Mutating an antibody Fv against a DUF2158 domain-containing protein

Target, a DUF2158 domain-containing protein from Gammaproteobacteria: MSQSFAAGDIVQLKSGGEPMTVEEINGNEVTCVWSESKKLQRQVFVAATLKPYQRPAMGVRVTRA

Starting antibody Fv, heavy and light variable domains: VH: QVQLVQSGAEVKKPGSSVKVSCKASGGSISHGPVSWVRQAPGQGLEWMGWIFTLIRLANYAQKFQGRVIITADESSNTAYMELNSLKSEDTAVYYCAKENVGGRSSSGRSLSFALDIWGQGTMVTVSS VL: DIVLTQTPLSLPVSLGDQASISCRSSQSYVSSSGKIYTHWYLQKPGQSPKLLIYKASNLVSGVPDRFSGSGSGTDFTLKISRVEAEDLGVYFCSQTDLSSKYTFGAGTKLELK

The two are predicted to dock like this:
């Protein structure tokens, strides 16, 4: 099963984490960028580790068992 | 291939401002940072700052903080550098430059802000 | 702030010579990202700078393999095994921490004796 991403998409790790912006896709490698305290971060991820970012509703995380 | 084309040469008086444009073709100005680098006659290269439109971030070298404004317009695919309160020592060639995102190795590794694509330069002369 | 010291500032050579250019970082700056990257550029008269080597040792596609880069920590070197006429010009090293700092060395002019 493949996840299709495009430049400008907002993504996160499937394990959870901060939102990141897709900068470039090269095969199954997705370059993501984000800012931490005005410092640019850039990292390459395998596409299979990423999912679209889901903004928490009303500021509350939904947890299910 | 991404190409960067800059606006033409300018002659300015001390105390005035200049705004240099940098139009991208063959790729998006918003993908990766666009840096501005200047070179006074007979001198080395001096980084002024960059803008990364995709994440709405701009940073400036401390020397230029408060005098330089770097912006971009995604609809025209153009970055701009405005330098205010010009002095004679601001006489230089001004370059825009960026990382070639599409030219990376098969490993997908970035050039780590290496400036692979350069505009042709814009001569700005500040004289009375 | 990072200060980059290039040596020599002028390097006269004959065609076919080996050439070696040094770039030393002041170590006055430690990036919070944990990485500082060194790149090398060549500028020929009347032209924009051209990237030759990124991340200390990686040749840009199309750059001849007579060029090499090495180094770590504070000391970086660009070498040309056999200088050709097209290699003449001013070489700049640069360092960036991927955040807000980008610094160039003063340049090394590679010129004929």
């Amino acid at each position: 099963m493949s996840q299709s991403f495009a430049a400008g998409d907002i993504v996160q790790l499937k394990s959870g984490g901060e939102p990141m912006t897709v900068e470039e896709i090269n095969g199954n490698e997705v370059t993501c960028v984000w800012s931490e305290s005005k410092k640019l971060q850039r990292q390459v991820f395998v596409a299979a580790t990423l999912k679209p970012y889901q903004r928490p509703a009303m500021g509350v995380r939904v947890t299910r068992a | 291939q991404v190409q960067l084309v800059q606006s033409g040469a300018e002659v300015k008086k001390p105390g005035s401002s200049v705004k240099v444009s940098c139009k991208a073709s063959g790729g998006s100005i918003s993908h990766g940072p666009v840096s501005w680098v200047r070179q006074a006659p007979g001198q080395g290269l001096e980084w002024m700052g960059w803008i990364f439109t995709l994440i709405r971030l701009a940073n400036y070298a401390q020397k230029f903080q408060g005098r330089v404004i770097i912006t971009a317009d995604e609809s025209s695919n153009t970055a701009y550098m405005e330098l205010n309160s010009l002095k004679s020592e601001d006489t230089a060639v001004y370059y825009c430059a960026k990382e070639n995102v599409g030219g990376r190795s098969s490993s997908g590794r970035s050039l780590s802000f290496a400036l692979d694509i350069w505009g042709q330069g814009t001569m700005v002369t500040v004289s009375s | 702030d990072i200060v980059l010291t290039q040596t020599p500032l002028s390097l006269p050579v004959s065609l076919g010579d080996q050439a070696s250019i040094s770039c030393r970082s002041s170590q006055s700056y430690v990036s919070s990202s944990g990485k500082i990257y060194t790149h090398w550029y060549l500028q020929k008269p009347g032209q924009s700078p051209k990237l030759l080597i990124y991340k200390a040792s990686n040749l840009v596609s199309g750059v001849p393999d007579r060029f090499s880069g090495s180094g770590s920590g504070t000391d970086f070197t660009l070498k040309i095994s056999r200088v050709e006429a097209e290699d003449l010009g001013v070489y700049f090293c640069s360092q960036t921490d991927l955040s807000s700092k980008y610094t160039f060395g003063a340049g090394t002019k590679l010129e004929l004796k």

The site lies mostly on the target's strands, taking in G8, T21 to E24, N26, T31, V33 to S35, K39, L40 and R42, with A7 and K38 in loops. It offers a mixture of acidic, basic and nonpolar side chains. Numbering runs sequentially along each chain and follows no antibody scheme. All structures and outcomes here come from computation, and none has been measured experimentally.

Each variant is built on and compared with the working design, the best found so far. At first this is the starting Fv, which has no reliable placement on the target.

What does heavy L57V+F113Q do?

Result: The pair is predicted to be damaging. It shortens a leucine in CDR-H2 and trades a CDR-H3 aromatic ring for a polar amide. Nonpolar surface is lost, but neither design is placed reliably enough for contacts to explain the outcome.

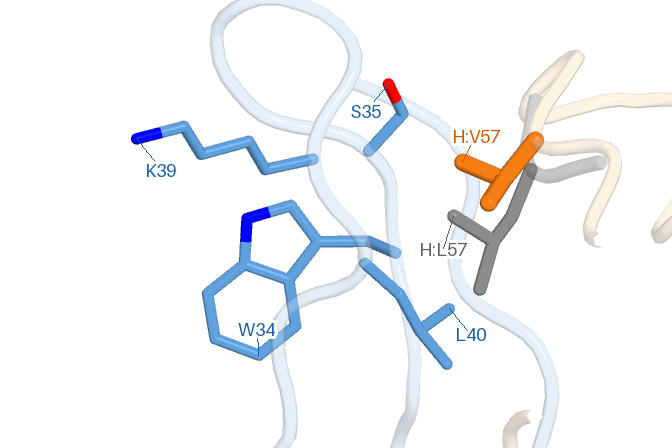
Heavy L57V near target W34, S35, K39 and L40, with the old binder laid onto the new pose, the old side chain gray, the new one orange and target residues blue. Throughout, dashed lines are the polar contacts of just the one model drawn; the text follows the consensus of the predictions, so the two can differ.

How does heavy L54M+S107H fare?

Result: It is predicted to be tolerated, with about no change, and is not carried forward. Methionine keeps this CDR-H2 position hydrophobic, while histidine adds a ring to CDR-H3. How the Fv meets the target remains uncertain.

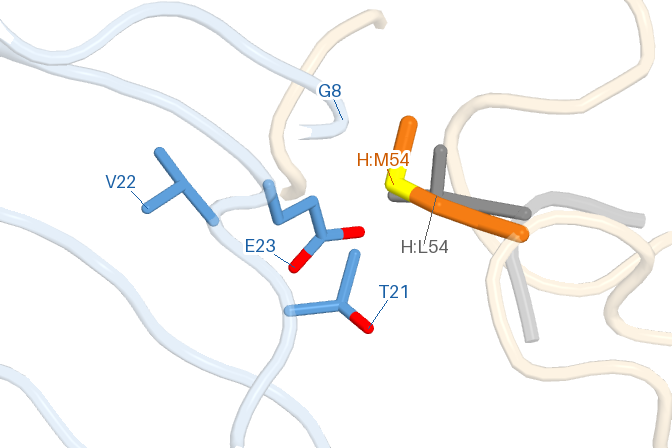
Heavy L54M beside target G8, T21, V22 and E23.

What follows from heavy F52Q+R104L?

Result: The predicted effect is damaging. CDR-H2 loses an aromatic ring and CDR-H3 a positive charge. Without a dependable model of the complex, neither loss can be tied to a contact.

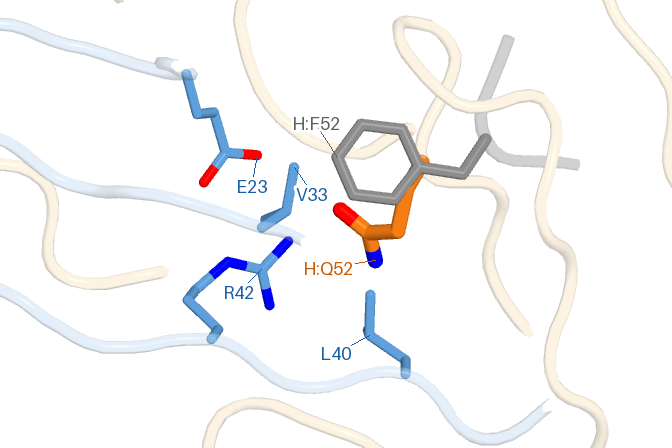
Heavy F52Q with target E23, V33, L40 and R42.

What about heavy F52L + light S99T?

Result: This variant is predicted to be damaging. Both mutations keep their general chemistry, nonpolar in CDR-H2 and hydroxyl-bearing in CDR-L3, while changing shape. The placement is still unresolved, and their effects cannot be separated.

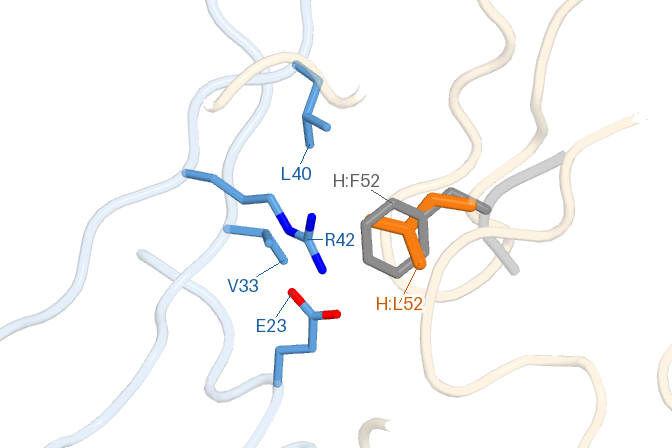
Heavy F52L among target E23, V33, L40 and R42.

How does the design respond to heavy S106G+R109Y?

Result: These CDR-H3 mutations are predicted to be damaging. Glycine generally loosens a loop, and tyrosine replaces a charge with a ring, but there are no trustworthy contacts to show whether either matters. The starting Fv remains the working design.

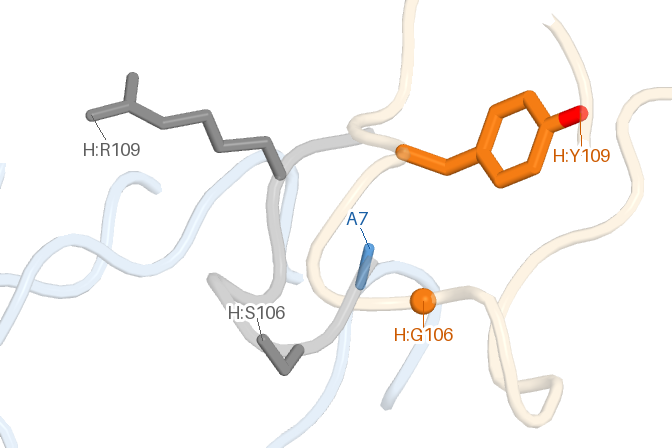
Heavy S106G+R109Y with target A7, the old binder laid onto the new pose.

What happens with heavy P33L + light S31D?

Result: The pair is predicted to be advantageous, and both mutations enter the working design. The Fv now takes a definite position, with heavy L33 in CDR-H1 resting against target L40. Light D31 in CDR-L1 makes no consistent contact. Hydrophobic packing between the leucines is a plausible cause, though no variant isolates it.

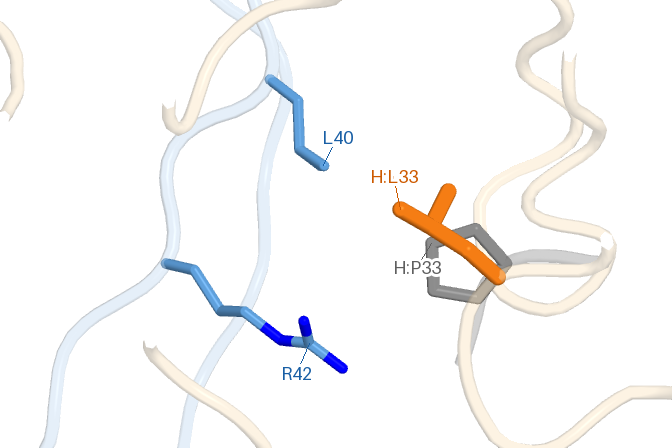
Heavy P33L beside target L40 and R42.

What is the effect of heavy S112Y?

Result: This mutation is predicted to be advantageous and is kept. The CDR-H3 serine has no lasting contact, whereas tyrosine hydrogen-bonds to target E24 and T31 and lies against target T31 and R42. Its ring seems to supply both the packing surface and the reach that serine lacks. Nearby, heavy R109 gains a salt bridge to target E29, while heavy S110 loses a backbone hydrogen bond to target R42 and heavy L111 stops packing there.

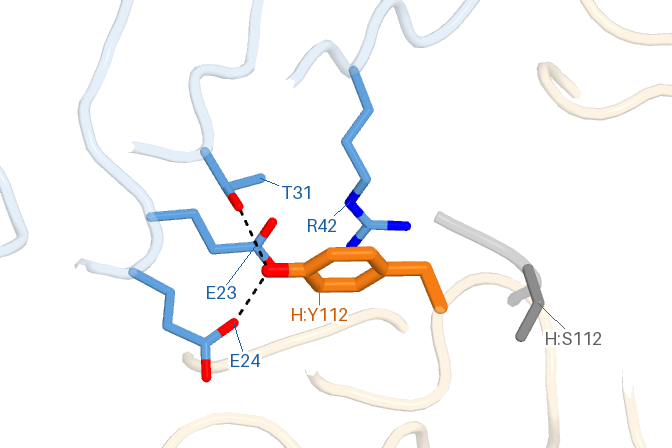
Heavy S112Y with target E23, E24, T31 and R42.

How does heavy L54I + light S99K compare?

Result: It is predicted to be severely damaging. In the working design, heavy L54 sits against target T21 and E23, and light S99 forms a backbone-to-backbone hydrogen bond with target L40. The variant has no reliable placement. Isoleucine's branching may fit poorly, or lysine may be repelled by target K38 and K39.

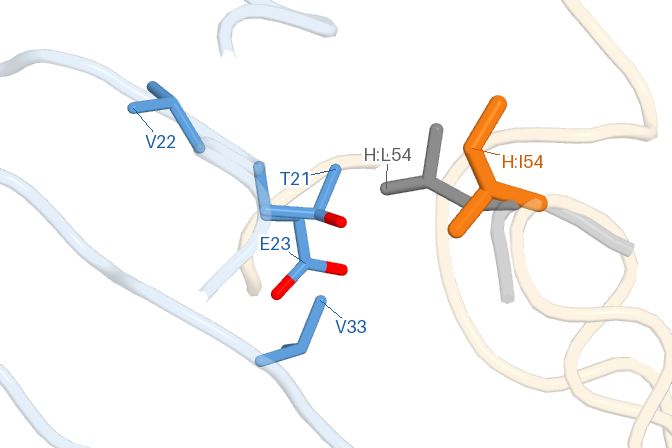
Heavy L54I near target T21, V22, E23 and V33, the variant laid onto the earlier design's pose.

What does heavy F52Y+L54D do?

Result: A strongly damaging effect is predicted, and the complex becomes uncertain. Beforehand, heavy F52 packs against target E23, V33 and L40, and heavy L54 against target T21 and E23. Both mutations add polarity to these contacts, and aspartate could also repel target E23.

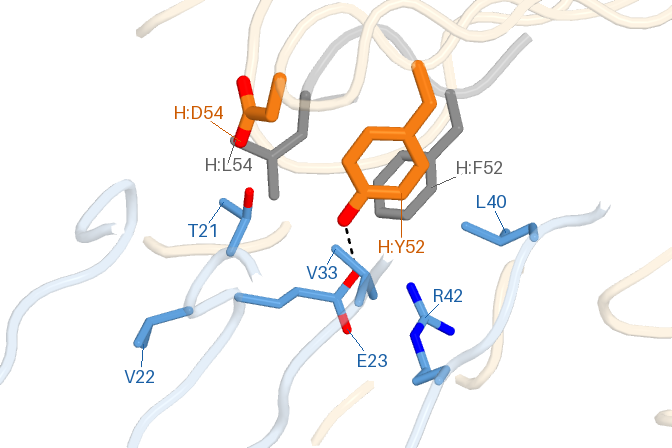
Heavy F52Y+L54D with target T21, E23, V33, L40 and R42.

What comes of heavy S105V + light S99Y?

Result: The combination is predicted to be highly damaging, leaving no dependable docking arrangement. Heavy S105 in CDR-H3 has no regular contact to lose. A bulky tyrosine might disturb the backbone pairing of light S99 with target L40, although an effect of valine on the heavy loop cannot be excluded.

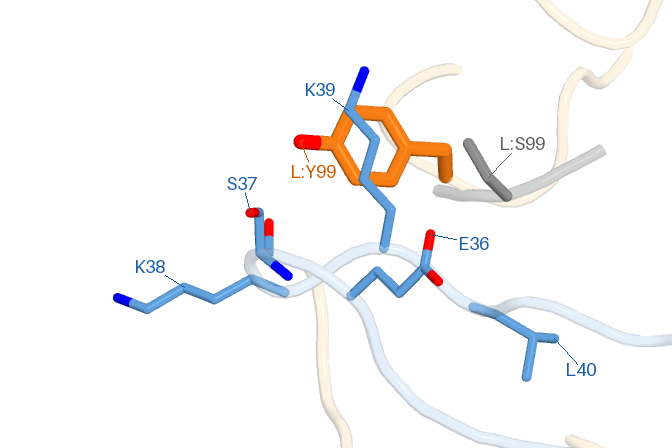
Light S99Y along target E36 to L40, the variant laid onto the earlier design's pose.

How does heavy L54Q+I55Y fare?

Result: It is predicted to be severely damaging. These CDR-H2 neighbours form an aliphatic surface, heavy L54 meeting target T21 and E23 and heavy I55 meeting target W34. With an amide and a large ring in their place, the Fv cannot be positioned with confidence, perhaps because of polarity, bulk or both.

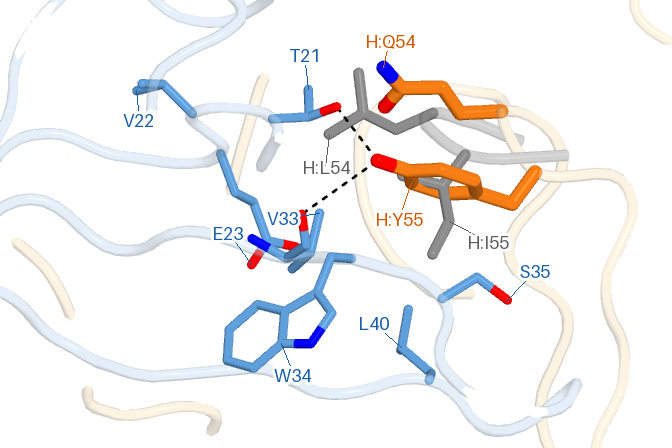
Heavy L54Q+I55Y near target T21, E23, V33 and W34.

What does heavy F113Y change?

Result: The mutation is predicted to be damaging. This CDR-H3 phenylalanine leans on target R42, and tyrosine reaches target L40 as well. Heavy F52 and L111 also gain packing against target R42. However, heavy S110 loses its hydrogen bond to target E24, and heavy Y112 loses those to target E24 and T31. The added packing apparently fails to repay the lost polar bonds.

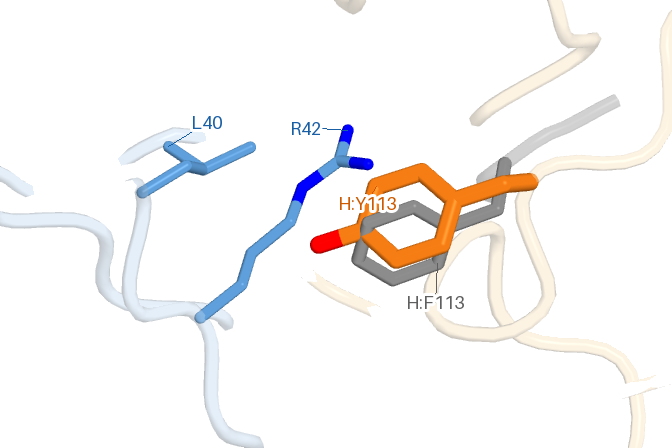
Heavy F113Y beside target L40 and R42.

What happens with heavy G102R?

Result: The prediction is strongly damaging. The CDR-H3 glycine only grazes target E24, and although arginine offers a complementary charge, the variant has no settled placement. The loop probably needs glycine's small size or backbone freedom here.

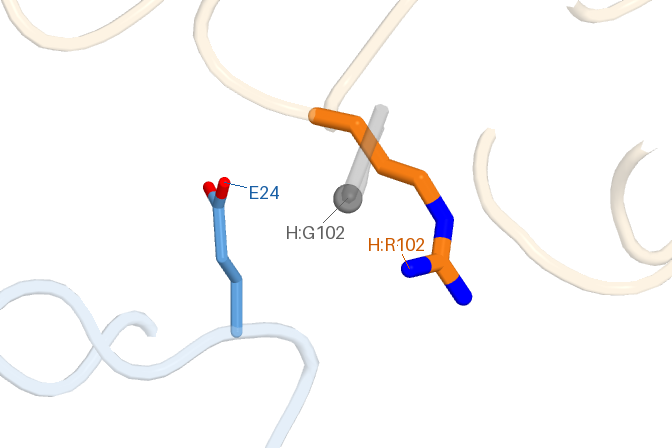
Heavy G102R with target E24, the variant laid onto the earlier design's pose.

What about heavy H31L+F113Y?

Result: Together they are predicted to be advantageous, and both are carried forward. In CDR-H1, heavy H31 has no consistent contact, while leucine brushes target A7 and E23. Heavy Y113 lies against target R42, as phenylalanine does. Heavy R104 gains a salt bridge to target E24, and heavy R109 loses its bridge to target E29. Since F113Y alone is damaging on the same background, H31L makes the difference, possibly by adjusting the loops, as its own contacts are faint.

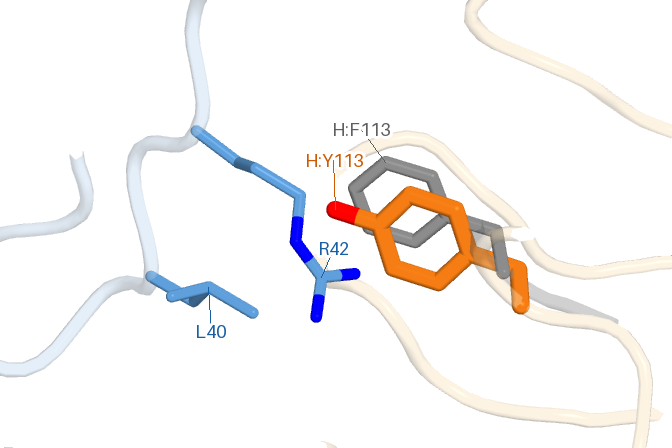
Heavy F113Y with target L40 and R42.

How does the design respond to heavy G32T+Y112A?

Result: The pair is predicted to be highly damaging. Alanine loses the tyrosine's hydrogen bonds and packing around target E24, T31 and R42, and threonine in CDR-H1 loses glycine's faint contact with target E23 and R42. The Fv shifts, parting heavy L33 from target L40 and breaking the bonds from heavy G102 and R104 to target E24. This fits the earlier benefit of tyrosine, although threonine may contribute.

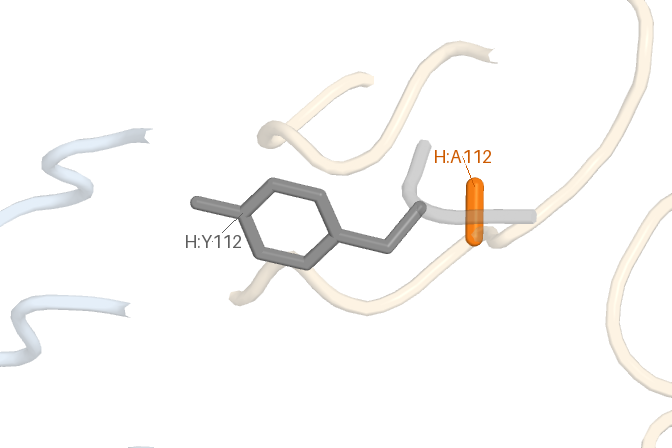
Heavy Y112A, the old binder laid onto the new pose, with no target residue close enough to draw.

What follows from heavy L54R+V101R?

Result: A severely damaging effect is predicted. Heavy V101 in CDR-H3 packs against target E23 and E24. Arginine keeps that packing and adds salt bridges to both, but also approaches the like charge of target R42. Heavy R54 merely skims target G8 and T21, giving up leucine's fit against target T21 and E23. The Fv moves, and heavy G102, R104 and Y112 lose their bonds to target E24. The new salt bridges seem unable to offset this disruption.

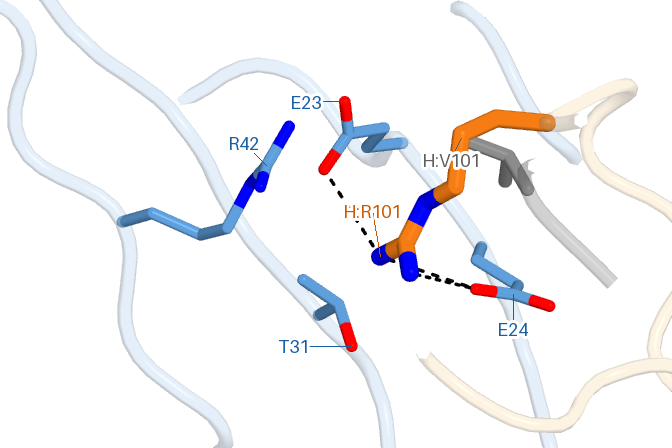
Heavy V101R among target E23, E24, T31 and R42.

What does heavy F52L + light A56V do?

Result: This variant is predicted to be advantageous and becomes the working design. Of phenylalanine's contacts with target E23, V33 and L40, leucine retains only V33. Light position 56 in CDR-L2 has no steady contact before or after. Elsewhere, heavy I55 reaches target T21, heavy N59 hydrogen-bonds to the backbone of target K38, and light S99 settles against target K39, while heavy Y113 leaves target R42. The smaller leucine may let its neighbours seat better. Any such benefit depends on context, since F52L with light S99T is damaging in the starting Fv, and A56V may share the credit.

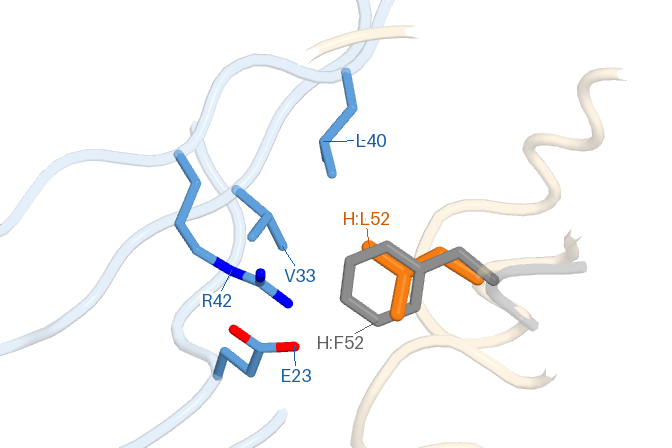
Heavy F52L beside target E23, V33, L40 and R42.

How does heavy L57R+V101G compare?

Result: It is predicted to be strongly damaging, with no reliable placement. In the working design, heavy L57 nestles against target S35, K38 and L40, and heavy V101 against target E23 and E24. Arginine would bring positive charge near the target lysine, and glycine removes a packing side chain, so either could be responsible.

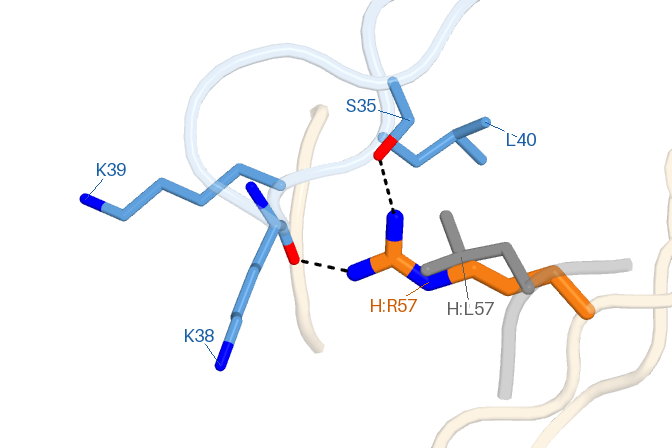
Heavy L57R near target S35, K38, K39 and L40.

The best design overall carries heavy H31L+P33L+F52L+S112Y+F113Y and light S31D+A56V. It is predicted to be far better than the start, with a confidently modelled interface.

Its sequence: VH: QVQLVQSGAEVKKPGSSVKVSCKASGGSISLGLVSWVRQAPGQGLEWMGWILTLIRLANYAQKFQGRVIITADESSNTAYMELNSLKSEDTAVYYCAKENVGGRSSSGRSLYYALDIWGQGTMVTVSS VL: DIVLTQTPLSLPVSLGDQASISCRSSQSYVDSSGKIYTHWYLQKPGQSPKLLIYKVSNLVSGVPDRFSGSGSGTDFTLKISRVEAEDLGVYFCSQTDLSSKYTFGAGTKLELK

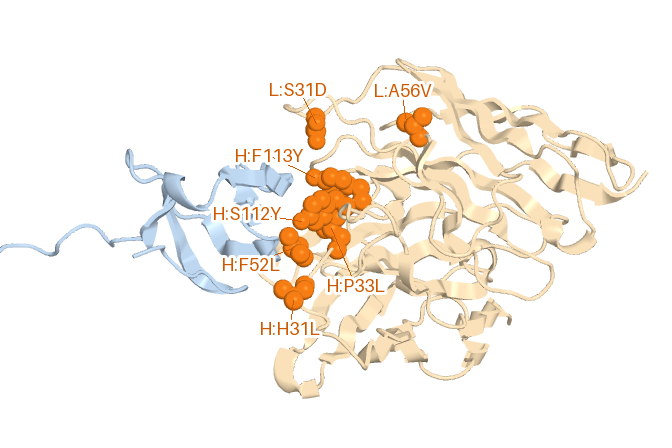
The whole final complex, with the target pale blue, the binder pale orange and side chains that differ from the start as orange spheres.

Against this target, the predictions favor an aliphatic surface from CDR-H1 and CDR-H2. Heavy L33 meets target L40, heavy L52 meets target V33, and heavy L54 lies against target T21 and E23. Heavy I55 covers target T21, V33 and W34, and heavy L57 covers target S35, K38 and L40.

They also favor well-placed hydrogen bonds. The best-supported choice is tyrosine at heavy 112, which bonds to target E24 and T31 while lying against target R42. Around it, heavy S110 bonds to target E24, the backbone of heavy G32 bonds to target E23, and the compact heavy V101 packs against both glutamates. Heavy E99 forms a salt bridge with target R42, despite sitting near target E23. Small polar residues hold the target's backbone, heavy N59 at target K38 and light S99 at target L40.

The predictions disfavor arginine in place of heavy G102, and extra packing or salt bridges that cost the existing bonds to target E24. With less certainty, because these mutations come in pairs, they also argue against charged or polar side chains at heavy 54, arginine at heavy 57, and large side chains at heavy 55 or light 99.